# Changing a minibinder against a VapC toxin, one residue at a time

The target was a type II toxin-antitoxin system VapC family toxin from Hymenobacter.

Target sequence: MRALLDTNIIIEFWKKNPLMLRHLQVFVPNGFIISAATEAELIVGALNRADLQKIRQDLQLLEVLPLTPAISQLTSDLLVKYTLSHCLSFTDALIAATALHHRLPLFTLNRKDFHYIAGL

Starting binder sequence: MTPEERRKSARYNELAVHLDRVHRKLAVAGNGPAAPGFIDEIMEILKELIQLAEQLGYPKLAQVFRDSLAMMRRRRAQ

Predicted starting complex, target first:
Amino acid sequence: MRALLDTNIIIEFWKKNPLMLRHLQVFVPNGFIISAATEAELIVGALNRADLQKIRQDLQLLEVLPLTPAISQLTSDLLVKYTLSHCLSFTDALIAATALHHRLPLFTLNRKDFHYIAGL
Amino acid sequence: MTPEERRKSARYNELAVHLDRVHRKLAVAGNGPAAPGFIDEIMEILKELIQLAEQLGYPKLAQVFRDSLAMMRRRRAQ
Repeated sequence: MRALLDTNIIIEFWKKNPLMLRHLQVFVPNGFIISAATEAELIVGALNRADLQKIRQDLQLLEVLPLTPAISQLTSDLLVKYTLSHCLSFTDALIAATALHHRLPLFTLNRKDFHYIAGL
Repeated sequence: MTPEERRKSARYNELAVHLDRVHRKLAVAGNGPAAPGFIDEIMEILKELIQLAEQLGYPKLAQVFRDSLAMMRRRRAQ
């Protein structure tokens, strides 16, 4: 199974949460896929230089889908449509646009942040 | 993608995360004494995002950032 994994999924995976490890087994054959926005969230979240080095090492094991002009335009469209009505944040718009562009389901712990987005 | 474009894209994505974080701080601060500082920080982040969006070929996002910057300037003047 292929899905885009959001930031909190990766954080719980790296903490070795046993329930999360079981839920992620279905994705192992195709590898774990994240957006460039999630990559940035993980990097910015580093506590110190040692943590950053480990994060960068662990990121090499993930497939990162880059921001492209097409994803950028879709991000803009989502922000126009949902920022005022649902407080859609910029990083959540980037994540959603990546999933929509690649036709991937989004695997997230925060369905309330994404459920209102058409086609997701 | 050139090494320069890769560096700009990484900076762009990092600033996106910082923007969201400062927006959350501003939402908590409301109209309190910390709000002007967060507004100023948001405006500086938006200025850099506009430049990066233009350099990376994201013209619709650059316009979203310009609109947001104008809104922050109006709020700061209050």

All structures and all shifts in binding described here came from computation, and none was measured.

(1) The first mutant, p.Ala16Val, was predicted to bind about as well as its parent, the starting design. In the binder's first helix, alanine had rested against target Phe90, and the larger valine also reached target Leu94. Nearby contacts were both gained and lost, and the change was not kept.

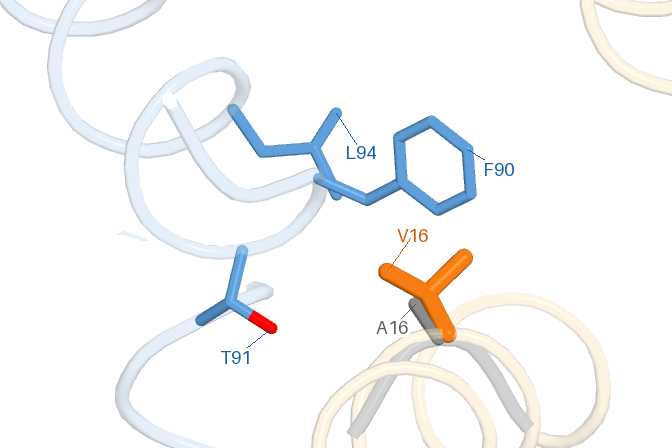
The p.Ala16Val site with target Phe90, Thr91 and Leu94, showing the old side chain in gray, the new one in orange and target residues in blue. Here and below, any dashes link polar atoms that lie close in one sampled model; the description keeps to bonds found in a majority of the models.

(2) The predicted effect of p.Phe65Leu on binding was strongly favorable. Both side chains met target Phe90 from the third helix, but with leucine in place, binder Val17, Leu49 and Tyr58 gained contacts with target Thr91, Phe90 and Thr68, respectively. The smaller side chain may have let the surrounding surface settle closer. This mutant became the parent.

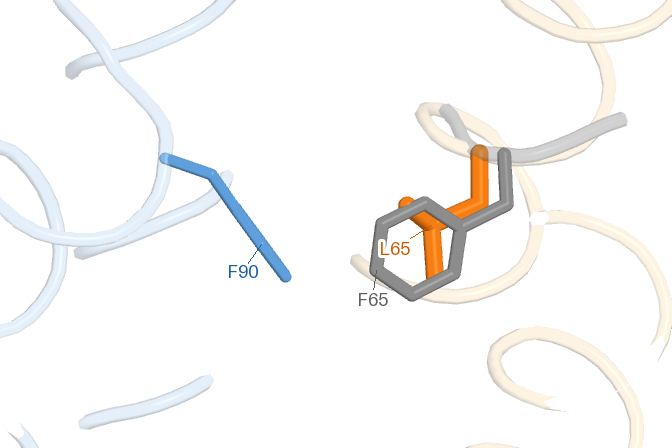
The p.Phe65Leu change beside target Phe90.

(3) The p.Asn13Leu mutant was modelled to engage the target more strongly than the parent did. Asparagine, in the first helix, had touched target Ala36, while leucine covered both Ala36 and Ala37. A nonpolar side chain probably suited those methyl groups better than an amide did. The change was carried forward, despite lost contacts with target Val44 and Thr68 elsewhere.

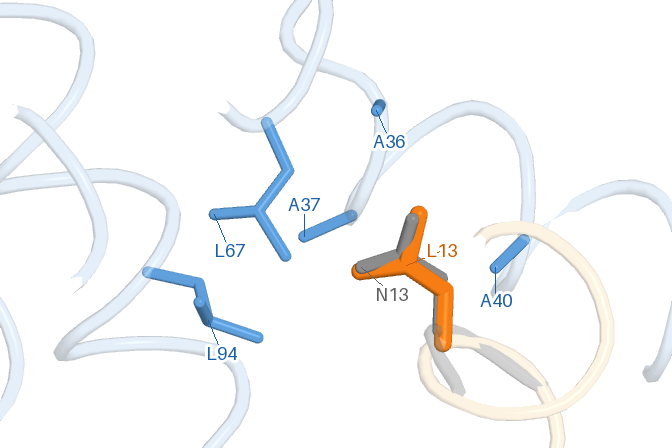
The p.Asn13Leu change among target Ala36, Ala37, Ala40, Leu67 and Leu94.

(4) Next came p.Glu14Arg, whose computed binding roughly matched the parent's. Either residue leaned on target Val44 from the first helix. Reversing the charge made little difference, which suggested that charge mattered little at this spot. Glu14 stayed.

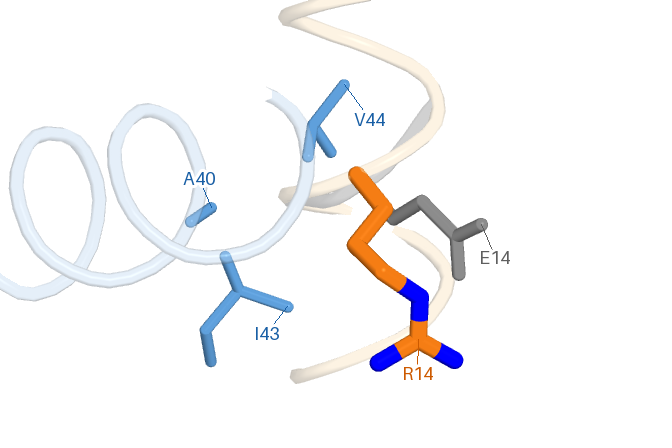
The p.Glu14Arg change near target Ala40, Ile43 and Val44.

(5) Against the parent, p.Val17Ile came out worse in the prediction. Valine, in the first helix, had contacted target Ala40, Glu41, Val44 and Thr91. Isoleucine kept the first three but lost Thr91, and binder Asp20 also stopped packing against that threonine. The extra carbon may have disturbed a close fit, and valine was retained.

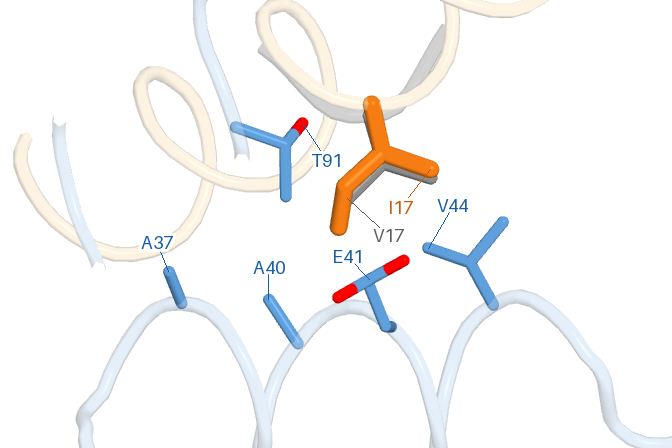
The p.Val17Ile change with target Ala37, Ala40, Glu41, Val44 and Thr91.

(6) The computed effect of p.Leu13Phe on binding was severely detrimental. The ring kept leucine's contacts with target Ala36 and Ala37 and added Ala40, Leu67 and Leu94, so the contacts alone did not explain the drop. One possibility was that a rigid ring crowded a space that leucine filled comfortably. Leu13 remained.

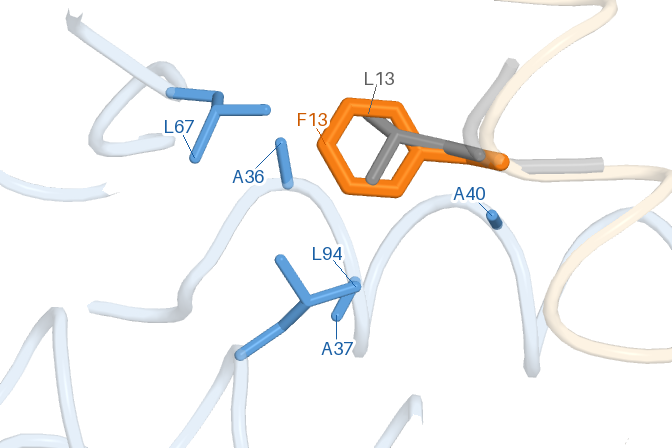
The p.Leu13Phe change among target Ala36, Ala37, Ala40, Leu67 and Leu94.

(7) The p.Ala16Phe mutant was predicted to hold the target less strongly than the parent did. Like valine earlier, phenylalanine touched target Leu94 as well as Phe90. This time, among other shifts, binder Leu13 lost target Ala37 and binder Asp20 lost its hydrogen bond to target Ser89. The position seemed to have room for valine but too little for a ring, and it stayed alanine.

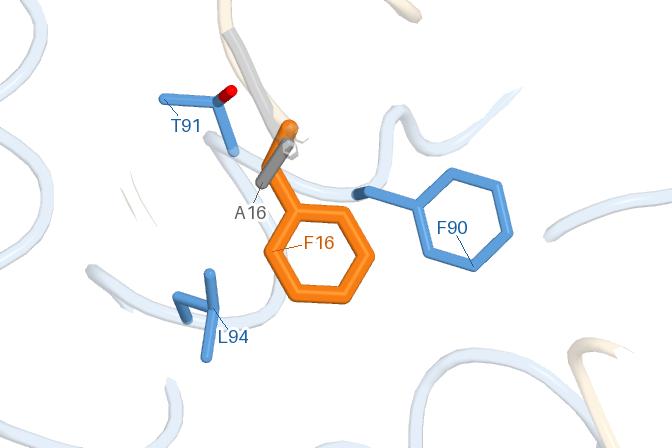
The p.Ala16Phe change with target Phe90, Thr91 and Leu94.

(8) When p.Tyr12Ile was evaluated, its modelled binding was far stronger than the parent's. Tyrosine, in the first helix, had lain against target Leu67 and Phe90, whereas isoleucine only grazed Leu67. Some other packing was lost too, but binder Tyr58 regained target Thr68, and the backbone of binder Leu61 formed a hydrogen bond to target Ser76. Removing the ring perhaps let the binder seat itself better. This mutant became the parent.

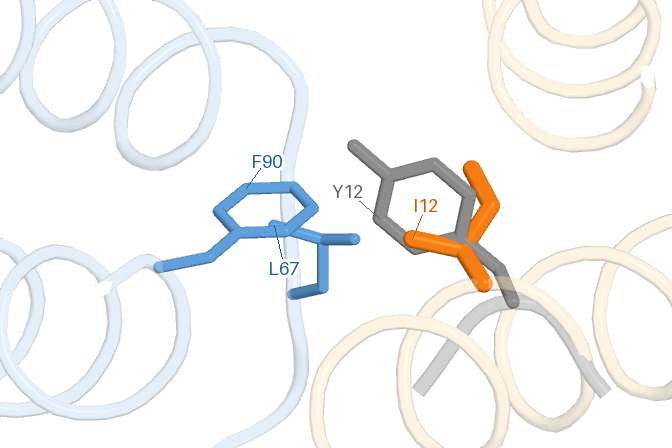
The p.Tyr12Ile change beside target Leu67 and Phe90.

(9) The prediction put p.Lys60Gly about level with the parent. Lysine, in the third helix, had touched target Ser76 and formed a salt bridge with Asp77, while glycine merely brushed Gln73 and Ser76. The salt bridge apparently added little, as often happens when water competes for the charges. The parent kept Lys60.

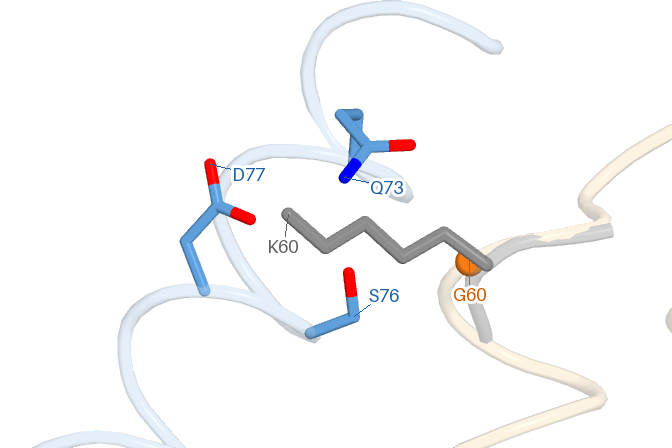
The p.Lys60Gly change near target Gln73, Ser76 and Asp77.

(10) The expected effect of p.Arg21Lys on binding was neutral. Arginine, in the first helix, had only skimmed target Val44 and Gly45, and lysine skimmed Val44 alone. Swapping one positive residue for another at the rim probably altered little, and the change was dropped.

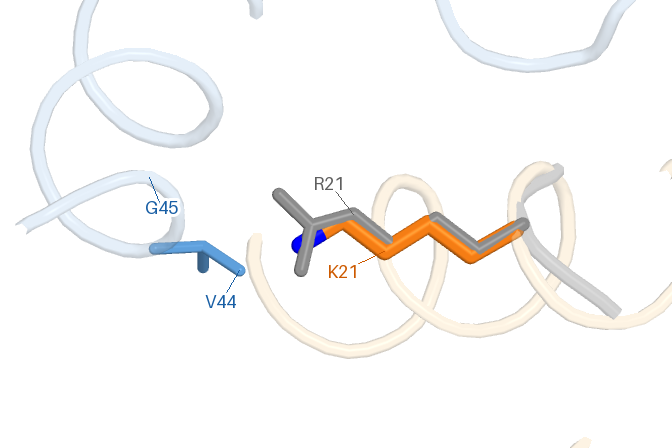
The p.Arg21Lys change beside target Val44 and Gly45.

(11) The p.Leu19Lys mutant was computed to engage the target far less strongly than the parent did. Leucine, in the first helix, had sat against target Phe90, which lysine hardly reached. Placing a charge at the edge of this nonpolar cluster may have been costly, since charged groups give up their surrounding water reluctantly. Leucine stayed.

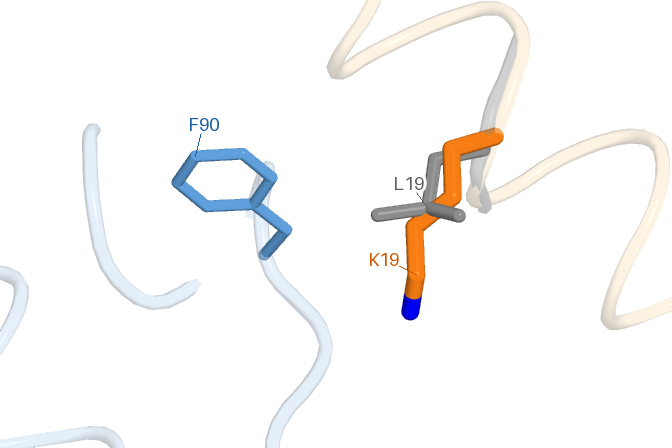
The p.Leu19Lys change next to target Phe90.

(12) Evaluation of p.Ile12Arg gave much weaker predicted binding than the parent's. Isoleucine had lightly touched target Leu67, but the mutant could not be placed reliably on the target, so its contacts were unknown. A long, charged side chain may have been a poor match for this largely nonpolar patch. Ile12 was retained.

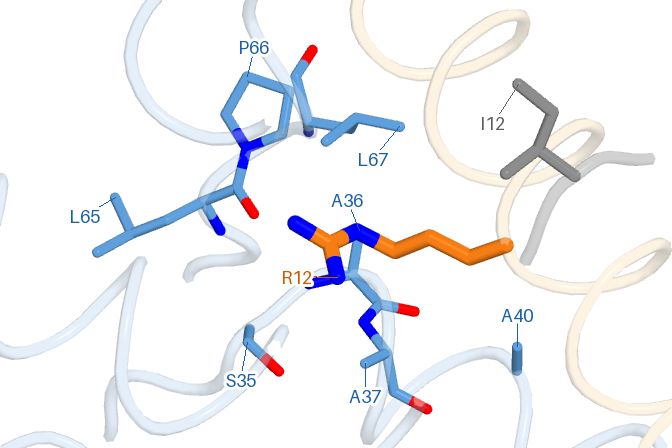
The p.Ile12Arg mutant laid onto the parent's pose, with target residues including Ala36, Ala37, Ala40 and Leu67.

(13) Compared with the parent, p.Leu19Ala was roughly equivalent in modelled binding. Alanine gave up leucine's contact with target Phe90, while binder Asp20 and Leu65 picked up contacts with that ring. This suggested that lysine's penalty had come from its charge more than from the missing leucine. The parent was unchanged.

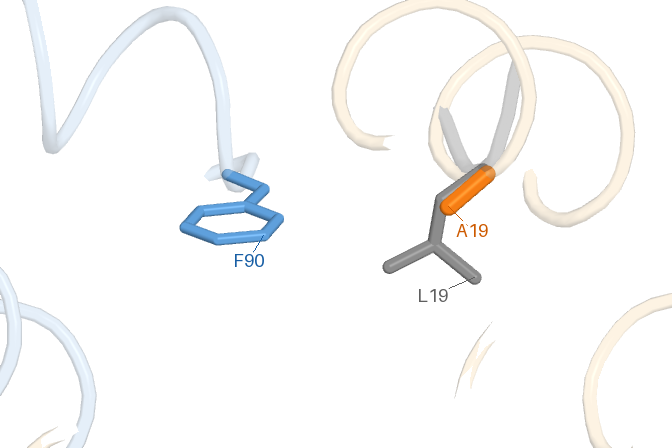
The p.Leu19Ala change next to target Phe90.

(14) The effect of p.Tyr58Leu on predicted binding was detrimental. From a binder loop, tyrosine had spanned target Leu67, Thr68, Pro69 and Ser72, but leucine reached only the last two. The broad ring probably covered this stretch better, and a new contact between binder Leu13 and target Leu67 did not make up the difference. Tyr58 stayed.

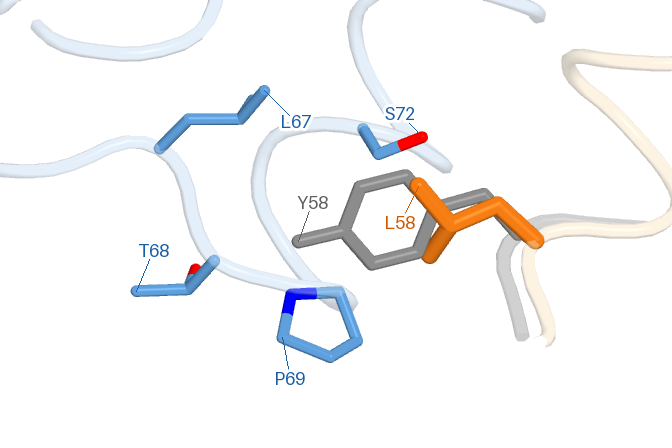
The p.Tyr58Leu change along target Leu67, Thr68, Pro69 and Ser72.

(15) The p.Leu19Phe mutant was expected to engage the target about as strongly as the parent did. Phenylalanine preserved the contact with target Phe90, in keeping with a position that accepted nonpolar residues of several sizes. Binder Asp20 and Leu65 gained contacts with Phe90, while Asp20 lost its hydrogen bond to target Ser89 and its packing against Thr91. The change was not adopted.

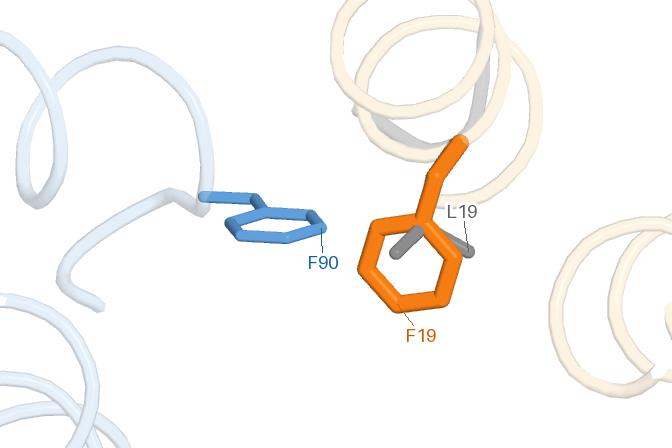
The p.Leu19Phe change next to target Phe90.

(16) On evaluation, p.Leu49Ile had much the same computed binding as the parent. Both isomers reached target Phe90 from the second helix, and no other contact shifted. The position of the branch seemed unimportant here, and Leu49 remained.

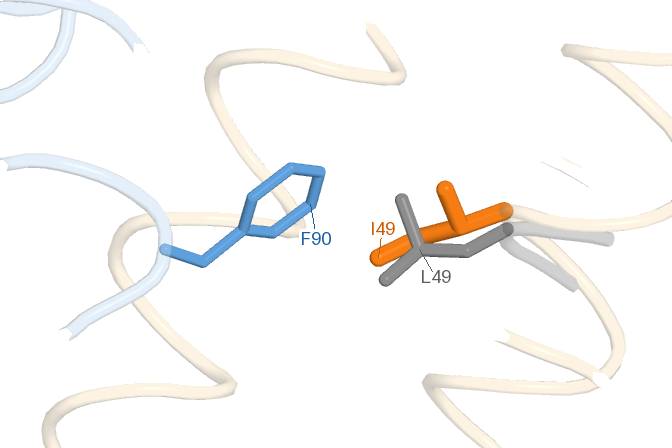
The p.Leu49Ile change beside target Phe90.

(17) Set against the parent, p.Asp20Glu was predicted to be worse. Aspartate, in the first helix, had hydrogen-bonded to target Ser89 and Thr91 and to the backbone of Phe90 and Thr91. Glutamate still touched Ser89 but kept only one of those bonds, to Thr91, and brought its negative charge near target Glu41 and Asp92. Binder Lys60 also lost target Ser76 and Asp77. The longer side chain probably overshot the bonding site and met repulsion, and it was not kept.

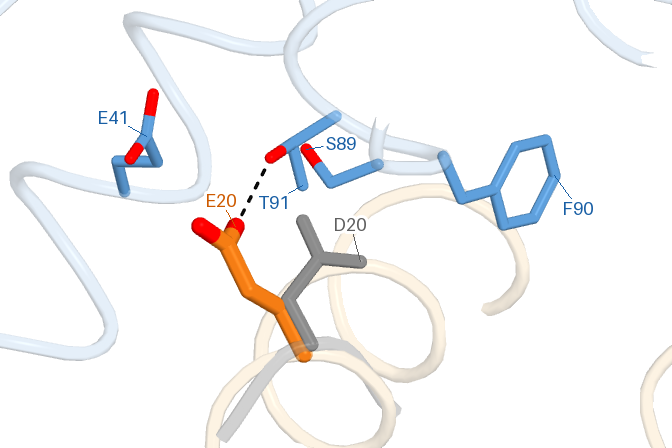
The p.Asp20Glu change with target Glu41, Ser89, Phe90 and Thr91.

The best design overall was mutant 8, which combined p.Phe65Leu, p.Asn13Leu and p.Tyr12Ile. It was predicted to bind far better than the starting design, and its interface was modelled with confidence.

Final binder sequence: MTPEERRKSARILELAVHLDRVHRKLAVAGNGPAAPGFIDEIMEILKELIQLAEQLGYPKLAQVLRDSLAMMRRRRAQ

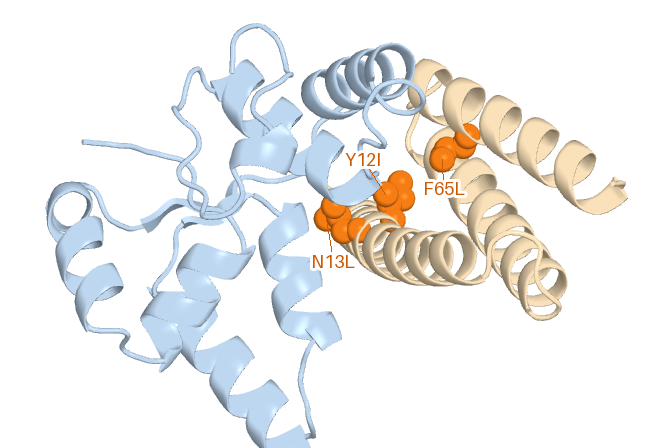
The whole final complex, with the target in pale blue, the binder in pale orange and the side chains that differ from the start as orange spheres.

The predictions favored a binder that surrounded target Phe90 with modest nonpolar side chains: Ala16, Leu19, Leu49 and Leu61, with leucine preferred over phenylalanine at position 65. Beside them, position 20 called for a short aspartate to hydrogen-bond with target Ser89 through Thr91. Binder Leu13 suited target Ala36 and Ala37, and binder Val17 suited target Ala40, Glu41 and Val44. A broad tyrosine at position 58 covered target Leu67, Thr68, Pro69 and Ser72, while isoleucine was the best residue tried at position 12, despite its faint contact. Binder positions 14, 21 and 60 tolerated the single change tried at each.

The predictions disfavored aromatic rings at binder positions 12, 13, 16 and 65, positive charge at 12 or 19, an extra carbon at 17 or 20, and leucine in place of the ring at 58. On this target, side chains that appeared to fit the available space often did better than those that touched more of it.